# A nanobody against a RelE/ParE family toxin

A site built from both strands and helices poses a mixed chemical problem: a binder has to pair with exposed backbone groups, cover hydrophobic side chains and accommodate nearby charges, all in one pose. Here the site belongs to a type II toxin-antitoxin system RelE/ParE family toxin from Campylobacterales, and the binder is a 123-residue nanobody.

Target sequence: MAMSYNIAYEKKVIKFLKKLAKSAPREFVKIDIFLNESLATCENPCTLPNAKHLQGFNDNRYRWRLGDYRIIGIVKNDTFQVIQIIKVAKRDENTYKGL

Starting nanobody: QVQLQESGGGLVQAGGSLRLSCAASGRLLKLNVMGWFRQAPGKEREFVTAIKLNGGSTNYADSVKGRFTISRDNAKNTAYLQMNSLKPEDTAVYYCAGTLSLDARYESDFDYWGQGTQVTVSS

This is the structural model for those sequences.
């Protein structure tokens, strides 16, 4: 079954990704491939092996693990299937701050 | 990373038409909104029109409503601006713009910009 999600980004995430594309282009490409070839095209992004539901929020918030990086987003299954990416960060103790 | 390239600008007489194209390349990140801004000499850059690529909804500045039409070809990652009934006051550099955000209302909401194409409308 072919499902399609539109990936959208908060402004701070766009700034981070633009900077990453310059400073660490190989890491940027891995993240981009995951977002646009795995996450956007899967049947259920919430059940991917690297997915984890983040409890304690009023929305459908998930974290996807990608090497040293964590991708945090909100999965919306309304009229348009959208994943809103709210944070991309390297793994560390501060990964979940500001959520 | 996304790059935007405009084409189709030039010199045209008043009452004429031009069609601008904006091709998005570097297809690693998919844009959600594409639009056009313009800047006449000595003026601030102003919004012209935008289209949401998801669902296709459009928005136009009052000054171009009924004369300009934005459209898209998602397979080619290209937005088009059909400009009809052109007036000398339409003379400007036209910039294609895009964003990875779901919505864009202001110039500051657009993350990617083309280099601009000159449109000159002679009387």
């Amino acid at each position: 079954m072919a499902m399609s999600y539109n990936i959208a980004y908060e402004k701070k995430v766009i700034k981070f990704l633009k900077k990453l594309a310059k400073s660490a282009p190989r890491e940027f490409v891995k993240i981009d491939i995951f977002l646009n070839e795995s996450l956007a095209t899967c049947e259920n992004p919430c059940t991917l092996p690297n997915a984890k539901h983040l409890q304690g929020f009023n929305d459908n918030r998930y974290r996807w693990r990608l090497g040293d990086y964590r991708i945090i987003g909100i999965v919306k299954n309304d009229t348009f299937q959208v994943i809103q990416i709210i944070k991309v960060a390297k793994r560390d103790e501060n990964t979940y701050k500001g959520l | 990373q996304v790059q935007l390239q405009e084409s189709g600008g030039g010199l045209v007489q008043a009452g004429g038409s031009l069609r601008l194209s904006c091709a998005a390349s570097g297809r690693l990140l998919k844009l959600n909104v594409m639009g056009w801004f313009r800047q006449a000499p000595g003026k601030e850059r102003e919004f012209v029109t935008a289209i949401k690529l998801n669902g296709g909804s459009t928005n136009y500045a009052d000054s171009v409503k009924g004369r300009f039409t934005i459209s898209r070809d998602n397979a080619k990652n290209t937005a088009y601006l059909q400009m009809n009934s052109l007036k000398p006051e339409d003379t400007a550099v036209y910039y294609c713009a895009g964003t990875l955000s779901l919505d864009a209302r202001y110039e500051s909401d657009f993350d990617y910009w083309g280099q601009g194409t000159q449109v000159t409308v002679s009387s």

However plausible, the structures and binding effects below are computed predictions, not measurements.

Numbering is sequential along each chain and follows no antibody scheme. Target residues are labelled as such, and all others belong to the nanobody, whose binding loops are CDR1, CDR2 and CDR3. Each mutant is made from, and compared with, the baseline, meaning the best design so far.

## CDR3 and the strand edge

Q: Would L to N at position 100 together with Y to R at position 112, both in CDR3, help or hurt the interaction with the target?

A: Hurt, by prediction, so the baseline stays. L100 makes a backbone-to-backbone hydrogen bond with target Y9 and rests against target Y9 and I14, while Y112 lies against target K18. The mutant cannot be placed reliably. A polar amide beside hydrophobic residues and a positive charge beside a lysine are both plausible liabilities, but their effects cannot be separated.

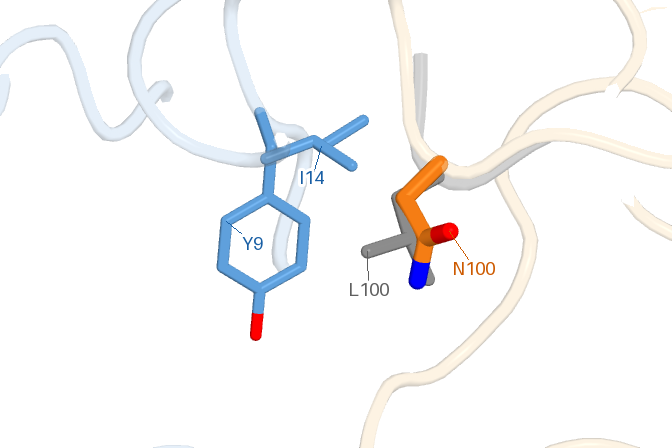
L to N at position 100 beside target Y9 and I14, with the old side chain gray, the new one orange and target residues blue. Dashes in these pictures mark polar contacts in a single prediction; only those that persist from model to model count as bonds in the text.

Q: Would Y to S at position 106, in CDR3, strengthen how the binder grips the target?

A: No, predicted binding stays roughly where it is, and the baseline stands. Neither residue makes a lasting target contact, which may be why the ring is dispensable. Elsewhere, L29 trades target F28 for target Y9, and Y112 loses its packing against target K18.

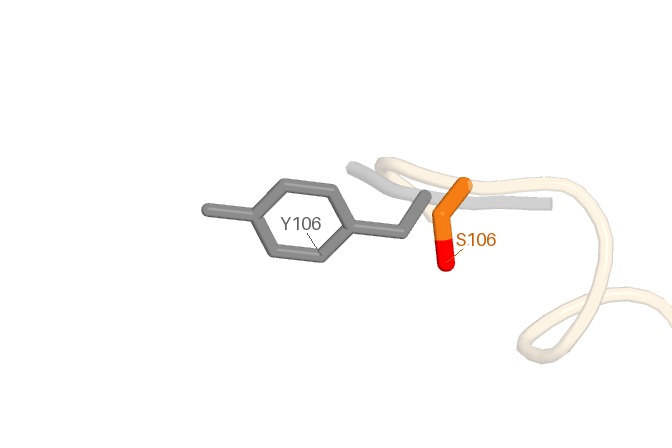
Y to S at position 106, with no target residue near enough to be drawn.

Q: Say whether L to A at position 100, in CDR3, raises binding.

A: It does in the prediction, and this mutant becomes the baseline. Alanine keeps the backbone hydrogen bond to target Y9 and still touches target Y9 and I14. In CDR1, R27 gains contact with target P25 and F28, and L29 with target Y9, while L28 leaves target D32. A methyl group seems sufficient here, and shedding bulk may let the loops settle better.

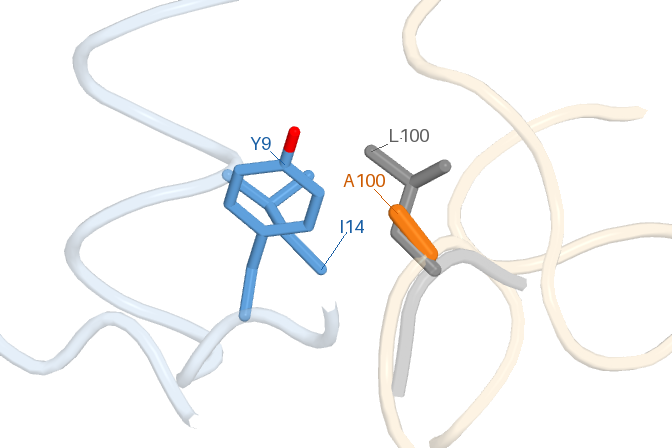
L to A at position 100, with target Y9 and I14.

## Around the target's K11

Q: Comment on whether N to D at position 54 in CDR2, with D to N at position 111 in CDR3, favours or disfavours binding to the target.

A: It strongly disfavours predicted binding and is dropped. In the baseline, N54 only grazes target N6 and F80, whereas D111 forms a salt bridge with target K11, touches target I14 and hydrogen-bonds through its backbone to target K18. The mutant has no dependable pose. Losing the salt bridge is a reasonable suspect, though the new charge at position 54 may also matter.

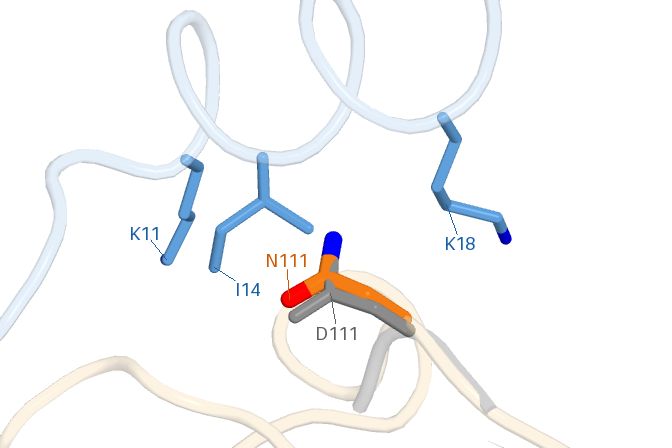
D to N at position 111, with target K11, I14 and K18.

Q: Would R to W at position 27 in CDR1, plus A to I at position 100, S to F at position 101 and D to T at position 109 in CDR3, help or hurt?

A: Hurt, by a large predicted margin, so none is kept. R27 lies against target A21, P25 and F28, and A100 against target Y9 and I14. S101 hydrogen-bonds to target K11 and the backbone of target Y9, and the backbone of D109 also bonds to target K11. No convincing complex emerges afterwards. Two enlarged neighbours may crowd the strand edge, but no single replacement can be blamed.

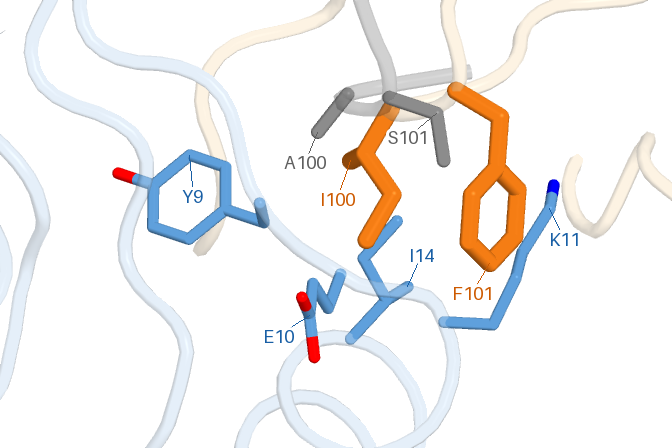
A to I at position 100 and S to F at position 101, laid onto the baseline's pose, with target Y9, E10, K11 and I14.

Q: Would M to R at position 34 in CDR1, with S to Q at position 101 in CDR3, strengthen the grip?

A: Yes, it strengthens modelled binding, and both replacements enter the baseline. Position 34 has no persistent target contact before or after. Q101 gives up serine's hydrogen bonds and lies against target K11, which gains a bond from the backbone of S108. L28 picks up target F28, while R27 loses target P25, L29 loses target F28 and K30 loses target N36. The new arrangement around the lysine may help, though neither replacement is tested alone.

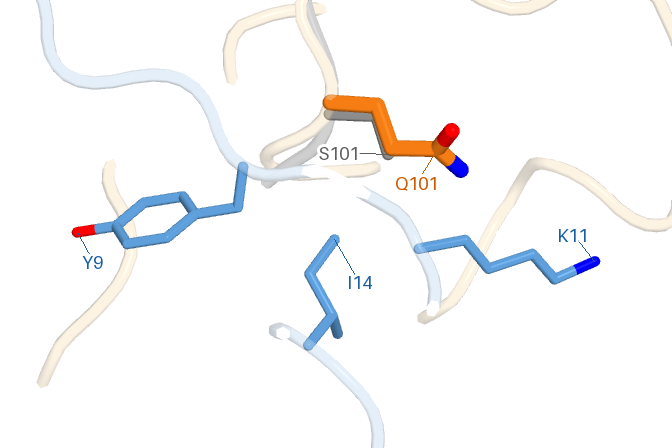
S to Q at position 101, with target Y9, K11 and I14.

## CDR1 and the helical face

Q: Say whether this combination raises binding: L to I at position 28 and N to L at position 32 in CDR1, with A to I at position 100 and D to E at position 109 in CDR3.

A: It doesn't; predicted binding falls sharply, and the baseline holds. Beforehand, L28 touches target L17 and F28, N32 hydrogen-bonds to the backbone of target I7, A100 pairs with target Y9, and D109 brushes target K11. The mutant's placement is uncertain. Leucine cannot supply asparagine's side-chain hydrogen bond, and isoleucine may crowd position 100, so the hold on the strand could suffer at both points.

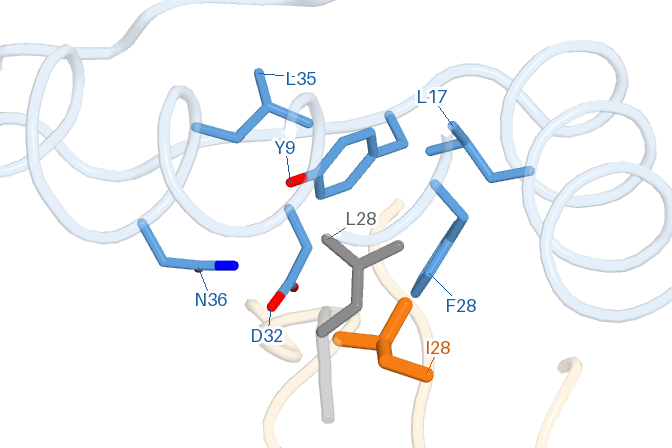
L to I at position 28, with target Y9, L17, F28, D32, L35 and N36.

Q: Comment on whether L to I at position 28, on its own, favours or disfavours binding.

A: It does neither in the prediction, so leucine stays. Isoleucine keeps contact with target F28, loses target L17 and adds a hydrogen bond from its backbone to target N36. This tolerance suggests that the preceding mutant's loss involves its other replacements.

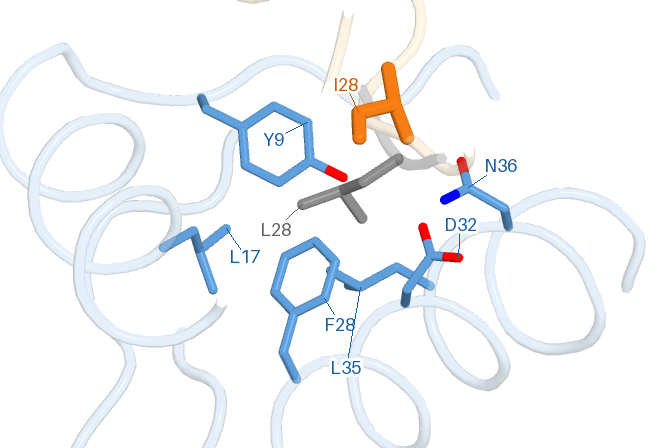
L to I at position 28, among target residues including L17, F28 and N36.

## CDR2 and the strand surface

Q: Would L to I at position 28 in CDR1, K to Y at position 52 and N to R at position 54 in CDR2, and Y to S at position 106 in CDR3 together help or hurt?

A: Help, as computed, and all four join the baseline. I28 only skims target F28, where leucine meets both target L17 and F28, but L29 regains target F28. R54 keeps contact with target F80 and gives up asparagine's hydrogen bond to target N6. Positions 52 and 106 have no regular target partner in either form. These contacts do not clearly explain the gain.

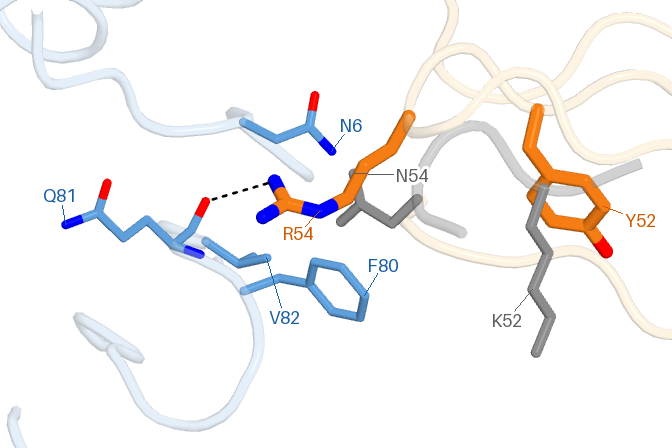
N to R at position 54 and K to Y at position 52, with target N6, F80, Q81 and V82.

Q: Would R to W at position 54 in CDR2, with L to F at position 102 in CDR3, strengthen the grip?

A: No, it weakens the predicted grip, and neither is retained. W54 touches target N6 as well as target F80, and F102 covers the same target A8 and V82 as leucine. No lost contact accounts for the decline, although the larger rings may fit less comfortably.

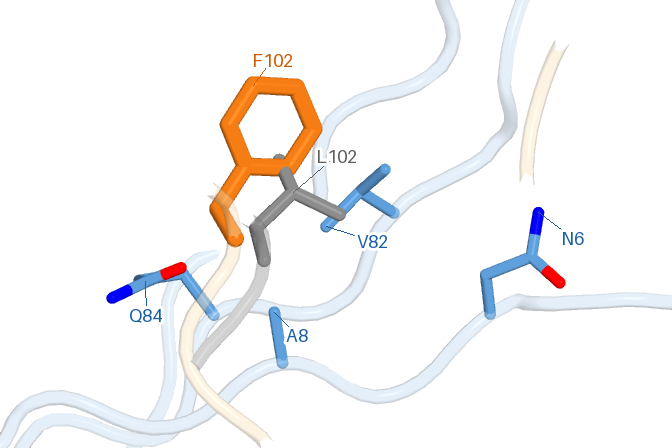
L to F at position 102, with target N6, A8, V82 and Q84.

Q: Say whether binding rises with I to E at position 28 in CDR1, L to A at position 53 in CDR2, and A to L at position 100 plus L to R at position 102 in CDR3.

A: It doesn't; computed binding is far lower, and the mutant is set aside. E28 meets target F28, A53 loses a faint contact with target N6, and L100 keeps alanine's partners. R102 still covers target A8 and V82 but brings its positive charge near target K76. Meanwhile R27 loses target F28, and L29 loses target I14 and L17. Charge repulsion and renewed bulk at position 100 may both contribute.

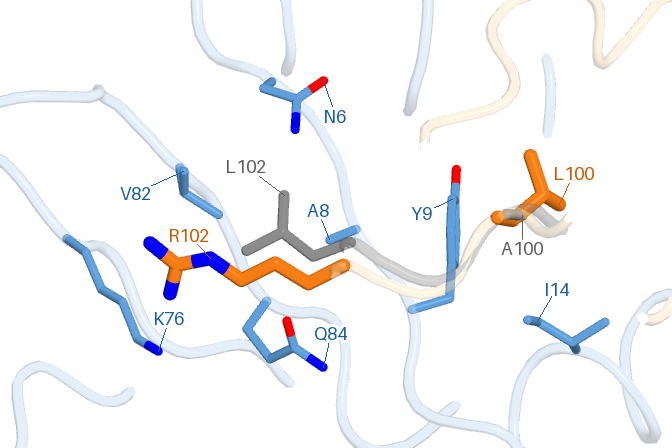
L to R at position 102 and A to L at position 100, with target residues including A8, Y9, I14, K76 and V82.

## The hydrophobic patches and their rims

Q: Comment on whether L to F at position 29, in CDR1, favours or disfavours binding.

A: It disfavours modelled binding, so leucine remains. L29 nestles among target Y9, I14, L17 and F28, whereas phenylalanine reaches only target Y9 and L17. A100 loses target I14, R27 exchanges target F28 for a salt bridge with target D32, and I28 gains packing against target F28 and D32. The flat ring apparently matches this patch less well than leucine does.

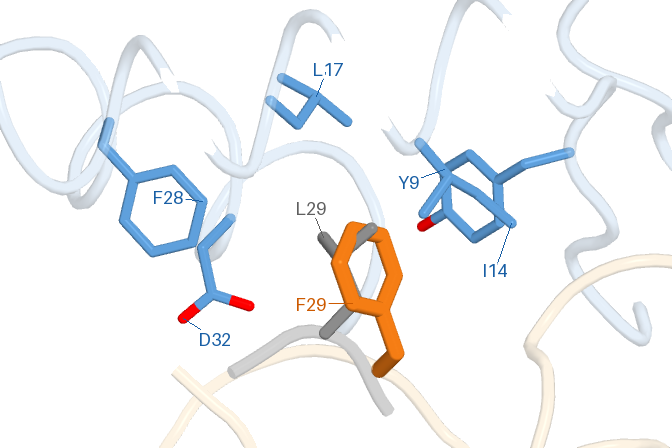
L to F at position 29, with target Y9, I14, L17, F28 and D32.

Q: Would R to P at position 54, in CDR2, help or hurt the interaction?

A: Hurt, the prediction says, and arginine stays. Proline keeps target F80 and adds target N6 and V82, while R27 gains a salt bridge with target D32 and L29 loses target F28. Proline restricts the backbone and lacks an amide hydrogen, which may cost more than the added contacts return.

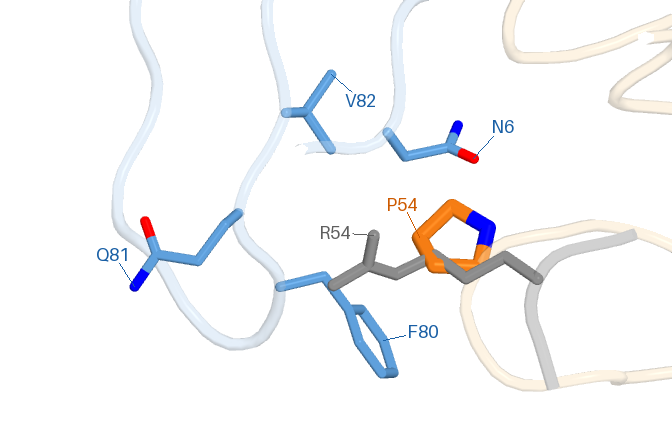
R to P at position 54, with target N6, F80, Q81 and V82.

Q: Would A to V at position 100, in CDR3, strengthen how the binder grips the target?

A: No, it greatly weakens the predicted grip, and alanine is kept. A100 pairs with the backbone of target Y9 and fits against target Y9 and I14, but with valine no trustworthy pose is found. Size alone is an incomplete explanation, since the larger leucine can keep those contacts. Valine branches right beside the backbone, where room is probably scarce. Isoleucine shares that shape, consistent with both mutants that carry it here.

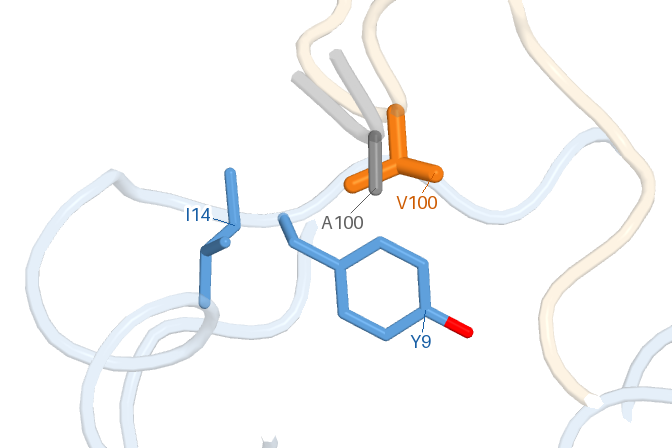
A to V at position 100, with target Y9 and I14.

Q: Say whether R to N at position 54, restoring the original CDR2 residue, raises binding.

A: It doesn't; predicted binding is flat, and the baseline keeps arginine. Asparagine retains target F80 and both touches and hydrogen-bonds to target N6. Arginine therefore seems unnecessary for the earlier four-replacement gain. Since the replacements at positions 28 and 106 are also neutral alone, Y52 or a combined effect may be responsible, though neither is demonstrated.

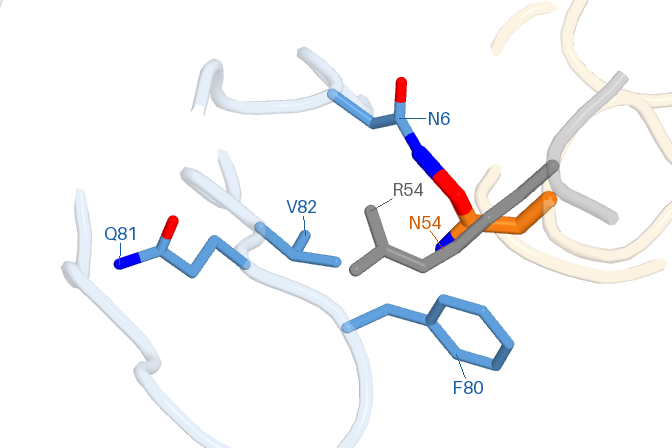
R to N at position 54, with target N6, F80, Q81 and V82.

Q: Comment on whether Y to N at position 112, in CDR3, favours or disfavours binding.

A: It disfavours computed binding, so tyrosine stays. Y112 lies against target K18, which the shorter asparagine hardly reaches. The salt bridge to target K11 shifts from D111 to D109, and R27 gains one with target D32. The ring likely offers the lysine a broad surface that a small amide cannot.

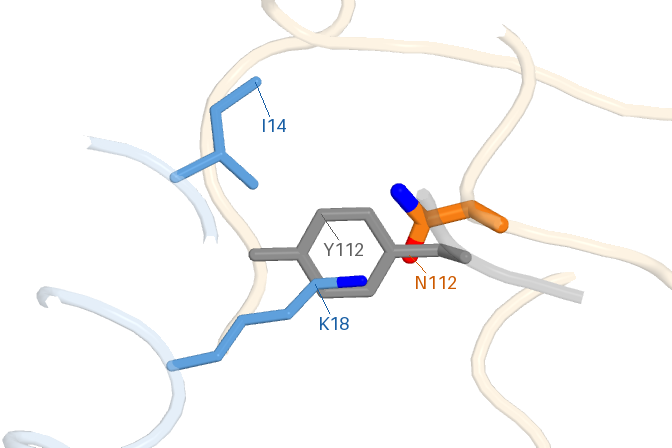
Y to N at position 112, with target I14 and K18.

Q: Would L to A at position 29, in CDR1, help or hurt the interaction?

A: Hurt, and severely in the prediction, leaving the baseline unchanged. Leucine spans target Y9, I14, L17 and F28, while the alanine mutant cannot be positioned with any assurance. A methyl group is probably too small to fill this hydrophobic patch.

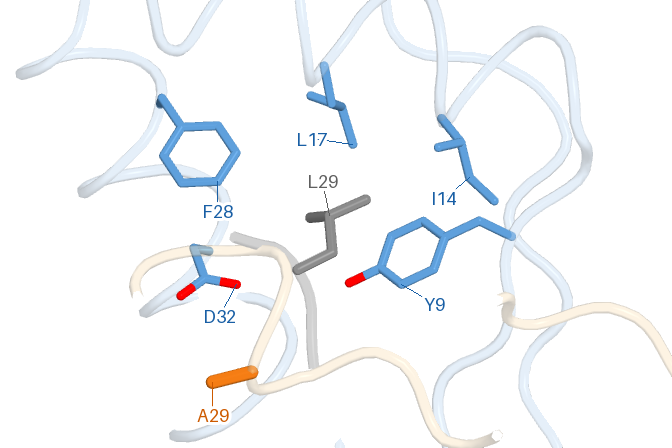
L to A at position 29, laid onto the baseline's pose, with target Y9, I14, L17, F28 and D32.

## The whole interface

The best design overall carries I28, R34, Y52, R54, A100, Q101 and S106 in place of the starting residues. Its predicted binding is far better than that of the starting nanobody, and its interface is modelled with confidence.

Final nanobody: QVQLQESGGGLVQAGGSLRLSCAASGRILKLNVRGWFRQAPGKEREFVTAIYLRGGSTNYADSVKGRFTISRDNAKNTAYLQMNSLKPEDTAVYYCAGTAQLDARSESDFDYWGQGTQVTVSS

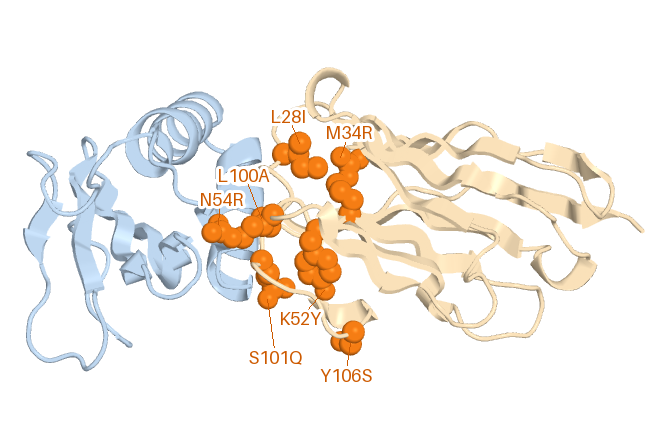
The final complex, with the target pale blue, the nanobody pale orange and side chains that differ from the start as orange spheres.

Along the strand edge, the predictions favour alanine at position 100, pairing with the backbone of target Y9, and strongly disfavour valine, probably for its early branching. N32 bonds to the backbone of target I7, and L102 covers target A8 and V82. Both look worth keeping, although they are replaced only in combinations, and a positive charge near target K76 looks risky.

On the helical face, the predictions favour leucine at position 29, where phenylalanine does worse and alanine far worse, and tyrosine at position 112 against target K18. Target K11 is held by Q101, the backbone of S108 and the acidic D111, whose charge is probably useful. Position 28 accepts leucine or isoleucine, and position 54 accepts asparagine or arginine, though proline is best avoided there. Overall, the predictions favour side chains that match the local shape, and added bulk or extra contacts alone are no sign of a better binder.